# Shaping a nanobody against a Cro/Cl family regulator

The target is a Cro/Cl family transcriptional regulator from Enterobacteriaceae.

Target sequence: MSDFPSILREVGLEVVAKATSRTVRQIYKWEKKKTLPRSDFTGETFLAKAIAEASNGRFTEKQILDAAINGRRSTSQEA

Starting nanobody, numbered sequentially rather than by an antibody scheme: QVQLQESGGGLVQAGGSLRLSCAASGYPISDLNVGWYRQAPGKEREFVAAILILDITDYADSVKGRFTISRDNAKNTVYLQMNSLKPEDTAVYYCAAVRYLNPGLRYWGQGTQVTVSS

Structure prediction before any mutation:
């Protein structure tokens, strides 16, 4: 299964930016951190849902959240 | 349906400690992303701490190093250990949960009052 940065690139960074109402710079930030903001995991934002919809069925919301939370695990060891 | 009940609030002197509990029913706590939020009178509710699935934690900068969030799956409960309490920590504390596999709904407890006197 694809990791979170790979999902972003497969959907397309500009497509993700439009779907989530964010700048491409913010999407680069997510790519580098390998995760979504904490707000998506606590139900305050719905970024994974927007990315899933923009993916035209290539990824589900659950697949994106799984990849993103695993990215948090890997990046927490770099600090 | 997820139901949350906070407990453990009260009056404490500055420098003291309290442990808040967020007991869940209707769903396993191990499959919830749980956050603590607080709201002081006349202020907006603010994020305090979260414990996500895989025991990934996050803290607001204002509480980092003083507060610890943890989970006890056997008791279906999330705890917030609050040490070195300050008067500015005075607020109603709320827990909220999102089902990881169905993240569209956020469930809230009714809140517990924490008052820190100088």
């Amino acid at each position: 299964m694809s990791d979170f940065p790979s999902i972003l690139r497969e959907v397309g960074l500009e497509v993700v930016a439009k779907a989530t109402s964010r700048t491409v710079r913010q999407i680069y930030k997510w790519e580098k951190k390998k995760t979504l903001p904490r707000s998506d995991f606590t139900g305050e934002t719905f970024l994974a849902k927007a990315i899933a919809e923009a993916s035209n069925g290539r990824f589900t919301e659950k697949q994106i959240l799984d990849a993103a939370i695993n990215g948090r695990r890997s990046t927490s060891q770099e600090a | 349906q997820v139901q949350l009940q906070e407990s453990g609030g009260g009056l404490v002197q500055a420098g003291g400690s309290l442990r808040l509990s967020c007991a869940a029913s209707g769903y396993p706590i191990s499959d919830l992303n749980v956050g603590w939020y607080r709201q002081a009178p006349g202020k907006e509710r603010e994020f305090v701490a979260a414990i996500l699935i895989l025991d990934i934690t996050d803290y607001a900068d204002s509480v980092k190093g003083r507060f610890t969030i943890s989970r006890d799956n056997a008791k279906n409960t999330v705890y917030l250990q609050m040490n070195s309490l300050k008067p500015e920590d005075t607020a109603v504390y709320y827990c909220a949960a999102v089902r990881y596999l169905n993240p569209g709904l956020r469930y809230w407890g009714q809140g517990t009052q924490v008052t820190v006197s100088s």

Every structure here is a prediction, and every verdict on binding is computed from those structures rather than measured.

## The binder's CDR2 and CDR3 loops

What happens when the binder takes phenylalanine in place of both Leu52 and Tyr100, leucine in place of Asp58 and aspartate in place of Gly104? The modelled interaction gets much weaker, so the starting sequence remains the working design. Tyr100 had hydrogen bonded to the target's Asp66, and phenylalanine lacks its hydroxyl. That loss may matter, but the variant cannot be placed reliably on the target, and any of the substitutions could be responsible.

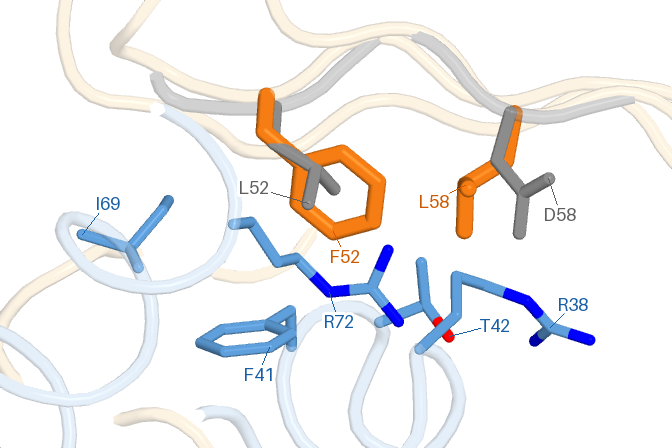
Phenylalanine in place of Leu52 and leucine in place of Asp58, overlaid on the earlier pose, with old side chains gray, new ones orange and target residues, including Arg38, Phe41 and Ile69, blue. Throughout, dashed lines are the polar contacts of just the one model drawn; a bond that most other predictions lack is treated as absent in the text.

How does the binder fare with proline in place of Ile56, tyrosine in place of Asp58 and leucine in place of both Pro103 and Gly104? This set is predicted to weaken binding and is dropped. Positions 56 and 103 keep their partners, Tyr58 reaches beyond the target's Arg38 to Phe41 and Arg72, and Leu104 settles against the target's Phe46. New backbone hydrogen bonds appear too, so the contacts do not explain the decline.

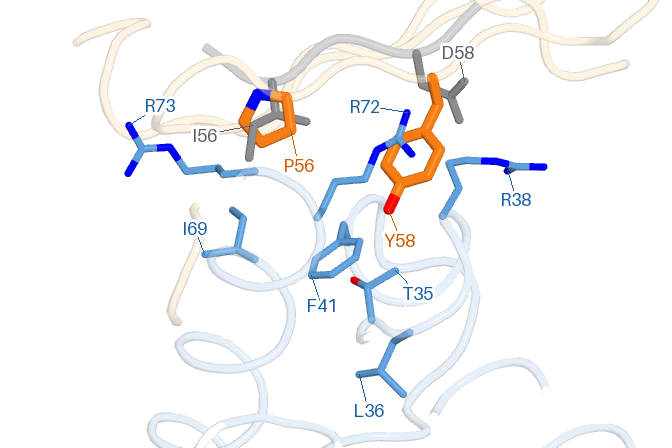
Proline in place of Ile56 and tyrosine in place of Asp58, near the target's Arg38, Phe41, Ile69, Arg72 and Arg73.

What about phenylalanine in place of Leu54 alone, in CDR2? The modelled interaction gets stronger, and Phe54 joins the working design. Leucine rested against the target's Arg73, while the ring also reaches Ile69, a helical turn away. A broad, flat side chain probably suits this spot because it can cover both the isoleucine and the hydrocarbon stem of the arginine.

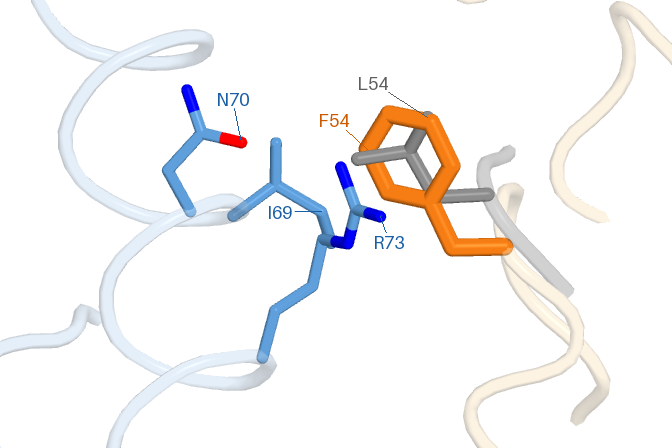
Phenylalanine in place of Leu54, beside the target's Ile69, Asn70 and Arg73.

What comes of glutamate in place of both Phe54 and Leu101, leucine in place of Val98 and glutamine in place of Tyr100? Binding is predicted to weaken sharply, and none is kept. Both of the replaced rings had leaned on the target's Ile69, and Val98 on its Thr42. Polar side chains are plausibly poor partners for isoleucine, though there is no dependable pose to check this against.

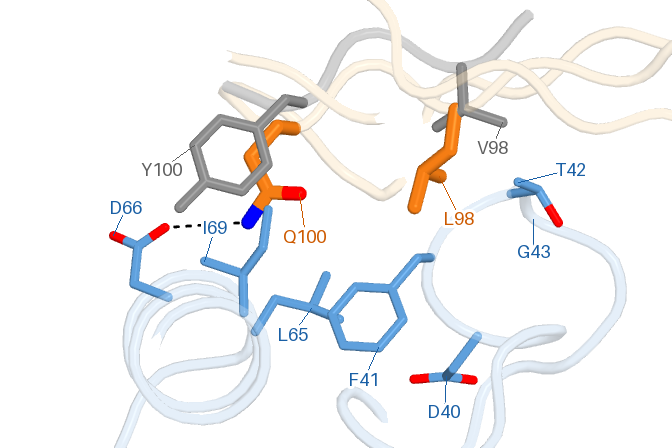
Leucine in place of Val98 and glutamine in place of Tyr100, with the target's Thr42, Asp66 and Ile69.

Suppose the binder has tyrosine in place of both Ile53 and Val98, and lysine in place of both Tyr100 and Pro103? The modelled interaction becomes far weaker, leaving the working design unchanged. The original residues met the target's Ile69, Thr42, Asp66 and Leu65. Tyrosines may crowd spaces that fit smaller side chains, and lysine cannot mimic the ring of Tyr100, but the new arrangement is too uncertain to say.

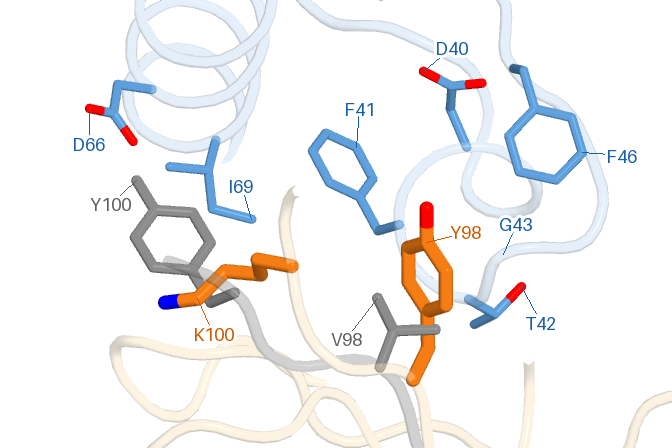
Tyrosine in place of Val98 and lysine in place of Tyr100, near the target's Thr42, Asp66 and Ile69.

How does methionine in place of Phe54 compare? It is predicted to weaken binding, so phenylalanine stays. Like the original leucine, methionine touches the target's Arg73 but misses Ile69. Taken together, these variants suggest that being hydrophobic is not enough at position 54, and that the ring's advantage lies in spanning both target residues.

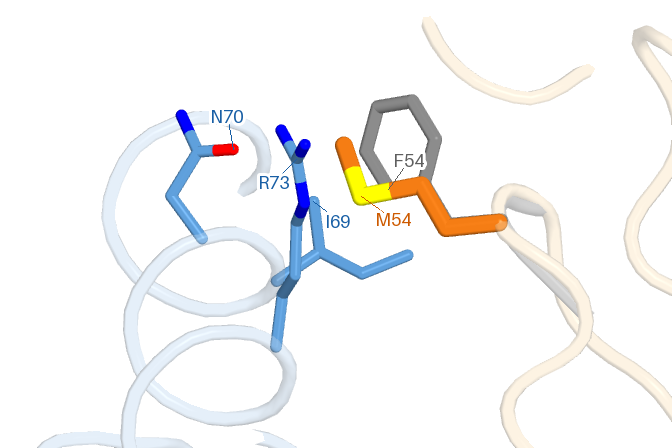
Methionine in place of Phe54, beside the target's Ile69, Asn70 and Arg73.

## CDR3 and the surface around the target's Asp40

What does arginine in place of Pro103 do? The modelled interaction strengthens, and Arg103 is carried forward. Proline touched only the target's Leu65. Arginine keeps that contact, lies against Phe41 and Phe46, forms salt bridges with Asp40 and Glu61, and hydrogen bonds to the target backbone at Asp40 and Thr45. Its long stem and positive tip seem well matched to a site that mixes hydrophobic and acidic groups.

Nearby, the binder's Tyr100 gains hydrogen bonds to the target backbone at Leu65 and Asp66, and Leu101 rests against the target's Lys62. The binder's Asp58, meanwhile, loses a salt bridge with the target's Arg38.

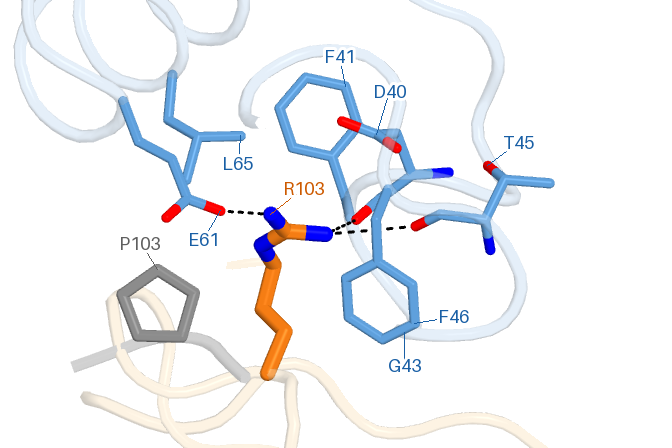
Arginine in place of Pro103, among the target's Asp40, Phe41, Thr45, Phe46, Glu61 and Leu65.

What if CDR3 carries leucine in place of Val98, tryptophan in place of Tyr100, glycine in place of Arg103 and serine in place of Gly104? The combination is predicted to weaken binding greatly and is set aside. No trustworthy pose emerges, but glycine cannot make the arginine's salt bridges to the target's Asp40 and Glu61. That is a likely cost, although the bulkier residues at 98 and 100 could also contribute.

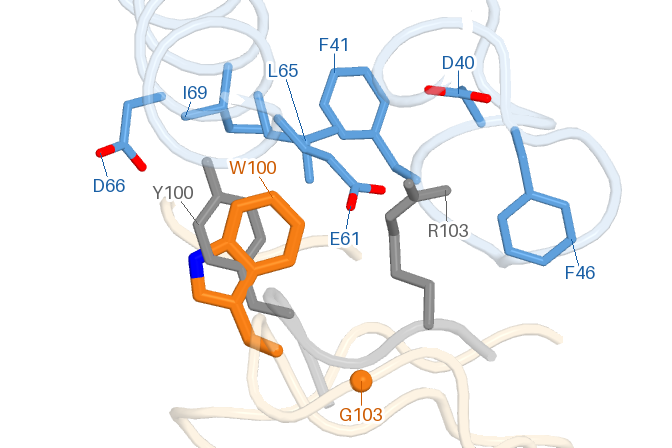
Glycine in place of Arg103 and tryptophan in place of Tyr100, overlaid on the earlier pose near the target's Asp40, Glu61, Leu65 and Asp66.

## CDR2 and the target's arginines

Does glutamate in place of Asp58 make a difference? Predicted binding stays about the same, and the working design keeps aspartate. The longer acid still lies against the target's Arg38 and adds a salt bridge to Arg72. Charged groups must give up some water to pair, which may offset the attraction here.

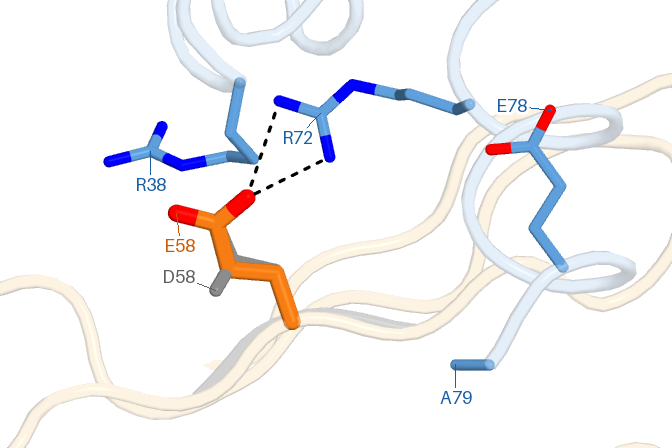
Glutamate in place of Asp58, with the target's Arg38 and Arg72.

And methionine in place of Asp58? The modelled interaction gets weaker, so aspartate stays again. Methionine touches the target's Arg38 and Arg72, but the binder's Ala50 loses its contact with Arg38. Since both acids fare better, a negative charge probably suits this position between arginines.

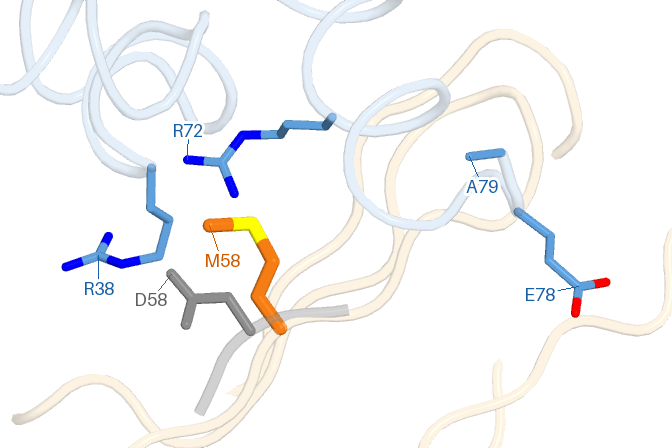
Methionine in place of Asp58, with the target's Arg38 and Arg72.

What follows from leucine in place of Ile56, glutamate in place of Asp58, serine in place of Gly104 and threonine in place of Leu105? Together they are predicted to strengthen binding, and all four enter the working design. Leu56 meets the target's Ile69, Arg72 and Arg73 as isoleucine did, and Glu58 adds its salt bridge to Arg72. Position 104 still only grazes the target's Phe46, and 105 has no consistent partner before or after. Glutamate alone made little difference, so the contacts leave the source of the gain unclear.

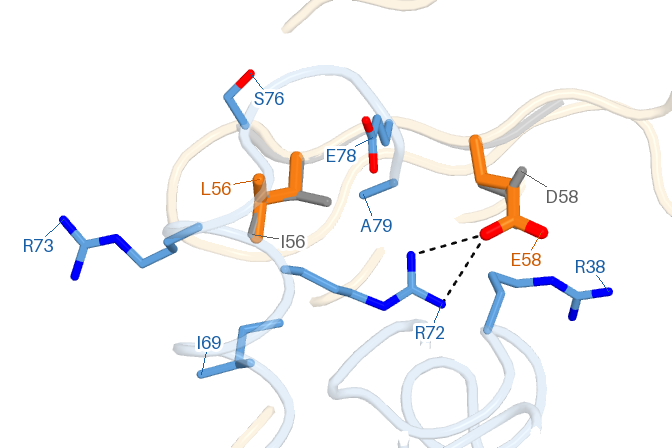
Leucine in place of Ile56 and glutamate in place of Asp58, near the target's Arg38, Ile69, Arg72 and Arg73.

How does aspartate in place of Leu56 fare? The modelled interaction gets much weaker, and leucine is retained. Aspartate forms a salt bridge with the target's Arg72, which the binder's Leu52 now also touches, but it gives up the target's Ile69 and Arg73. Covering this stretch of helix appears to be worth far more than an extra charge pair.

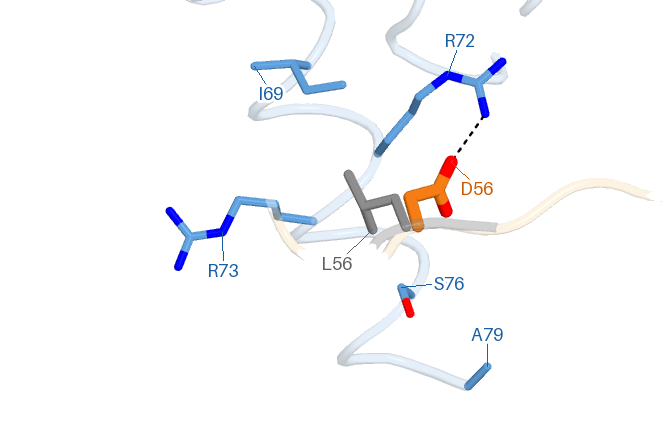
Aspartate in place of Leu56, beside the target's Ile69, Arg72 and Arg73.

What about phenylalanine in place of Leu56? This substitution is predicted to weaken binding, though less than aspartate, and is not kept. The ring contacts the target's Ile69, Arg72 and Arg73 just as leucine does, and the binder's Leu52 again picks up Arg72. The contacts alone do not account for the result; perhaps a smaller, branched side chain fits more comfortably.

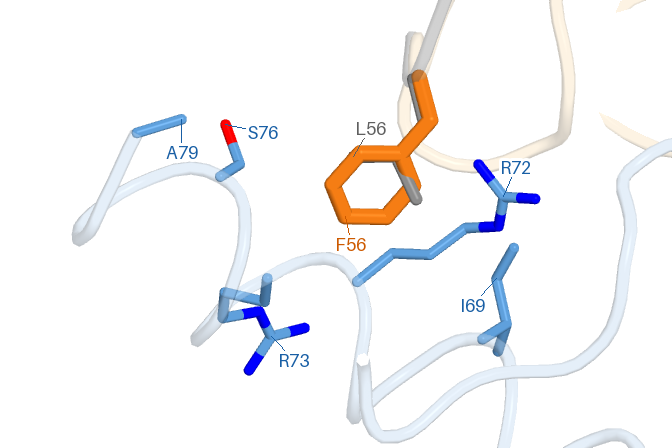
Phenylalanine in place of Leu56, beside the target's Ile69, Arg72 and Arg73.

## CDR3 and the target's loop from Gly43 to Phe46

What happens with histidine in place of Leu56, leucine in place of Val98, methionine in place of Ser104 and serine in place of Arg106? Binding is predicted to weaken substantially, so the working design stands. Serine cannot reproduce the salt bridge from Arg106 to the target's Glu44, and histidine is more polar than the leucine that covered the target's Ile69. Either may matter, but the variant's placement is uncertain and no cause is isolated.

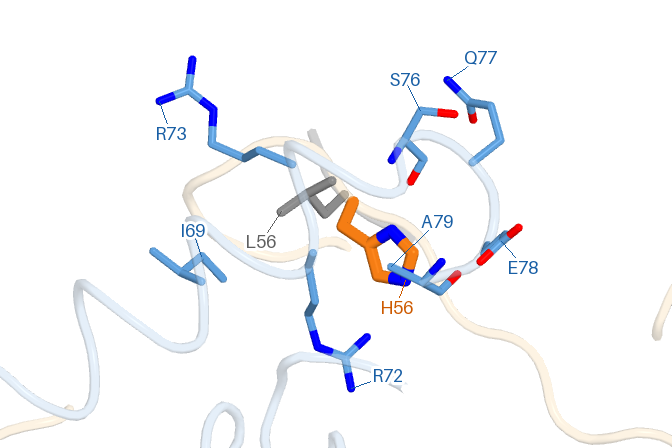
Histidine in place of Leu56, overlaid on the earlier pose near the target's Ile69, Arg72 and Arg73.

Does glycine in place of Ser104, a return to the starting residue, change anything? The modelled interaction holds about steady, and serine stays. Either residue only brushes the target's Phe46. This suggests that Ser104 contributed little to the gain made by the group it arrived with.

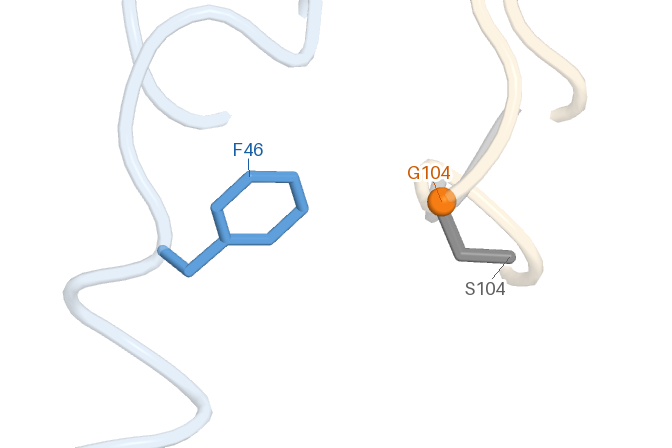
Glycine in place of Ser104, next to the target's Phe46.

What is the effect of arginine in place of both Leu52 and Ser104, alanine in place of Thr57 and leucine in place of Tyr100? The modelled interaction gets far weaker, and the set is discarded. Thr57 and Ser104 had little contact to lose. Leu52, however, sat against the target's Phe41 and Ile69, where a charge may be unwelcome, and a leucine side chain at 100 cannot hydrogen bond. Without a reliable structure, these remain possibilities.

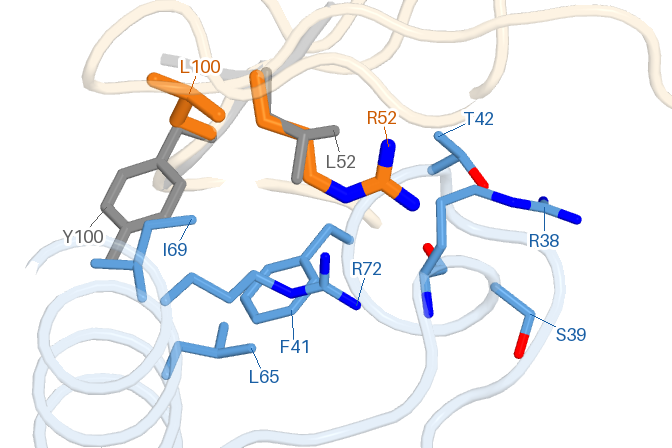
Arginine in place of Leu52 and leucine in place of Tyr100, overlaid on the earlier pose near the target's Phe41, Leu65 and Ile69.

How does the binder respond to proline in place of Phe54, aspartate in place of Glu58, leucine in place of Arg103 and glycine in place of Arg106? These are predicted to weaken binding severely, and none carries forward. The new contacts cannot be modelled with confidence. Still, the set removes the ring spanning the target's Ile69 and Arg73, along with the charges paired with its Asp40, Glu61 and Glu44, so several losses may add up.

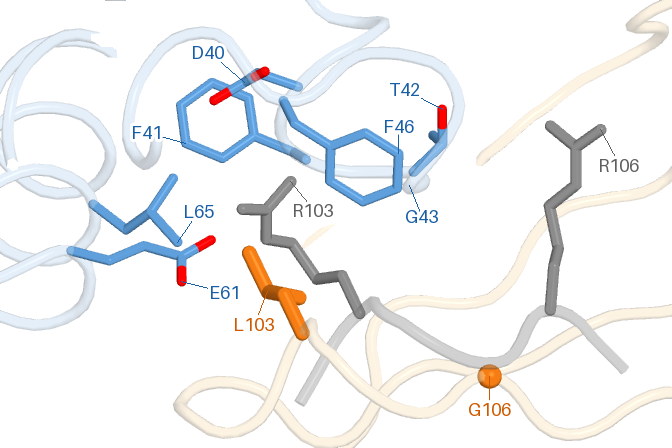
Leucine in place of Arg103 and glycine in place of Arg106, with the target's Asp40, Phe41, Phe46 and Glu61.

What does leucine in place of Arg106 do by itself? The modelled interaction weakens, so arginine remains. The salt bridge to the target's Glu44 disappears, and leucine only skims Thr42 and Gly43. The binder's Tyr100 also loses its hydrogen bond to the target backbone at Leu65, and Arg103 its contact with the target's Phe41. Arg106 may therefore help hold CDR3 in position as well as supplying a charge.

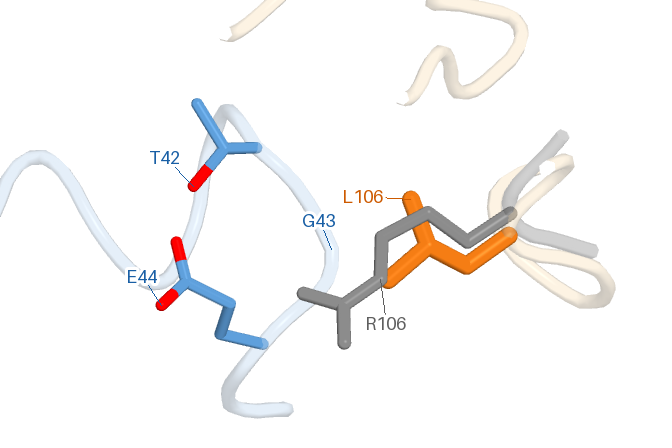
Leucine in place of Arg106, beside the target's Thr42, Gly43 and Glu44.

## The whole interface

The best design overall carries Phe54, Leu56, Glu58, Arg103, Ser104 and Thr105. It is predicted to bind much more strongly than the starting nanobody, and its interface is modelled with confidence.

Final sequence: QVQLQESGGGLVQAGGSLRLSCAASGYPISDLNVGWYRQAPGKEREFVAAILIFDLTEYADSVKGRFTISRDNAKNTVYLQMNSLKPEDTAVYYCAAVRYLNRSTRYWGQGTQVTVSS

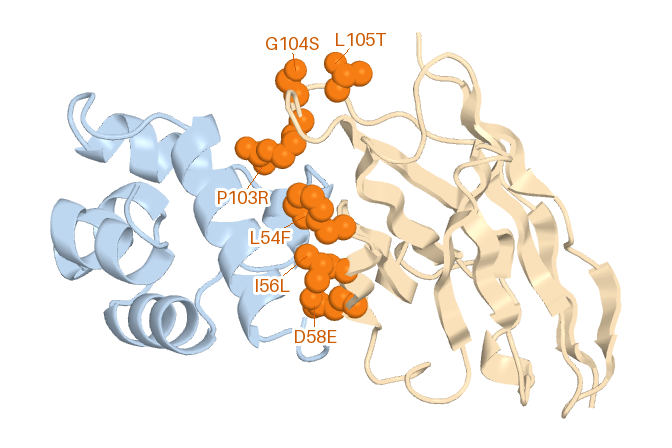
The final complex, with the target pale blue, the binder pale orange and side chains that differ from the start shown as orange spheres.

The predictions favor hydrophobic cover from CDR2 over the target helix bearing Ile69, Arg72 and Arg73. That means an aromatic ring at binder position 54 and a branched aliphatic residue at 56, alongside Leu52 and Ile53. Either acid serves at 58. In CDR3, they favor arginine at 103, reaching the target's Asp40 and Glu61, and at 106, pairing with its Glu44. Position 104 accepts glycine or serine.

The binder's Val98 and Tyr100 look worth keeping, since every variant that replaces either fares far worse, although neither is changed alone. Its Asn33, Tyr37, Phe47 and Ala50 round out the interface against the target's Phe41, Glu44 and Arg38, but their alternatives are untested.

The predictions argue against aspartate or phenylalanine at 56, methionine at 54 or 58, and leucine at 106. Above all, they favor matching each side chain to its own spot: the target's arginines sit well with an acid at binder position 58, but with hydrophobic packing at 54 and 56.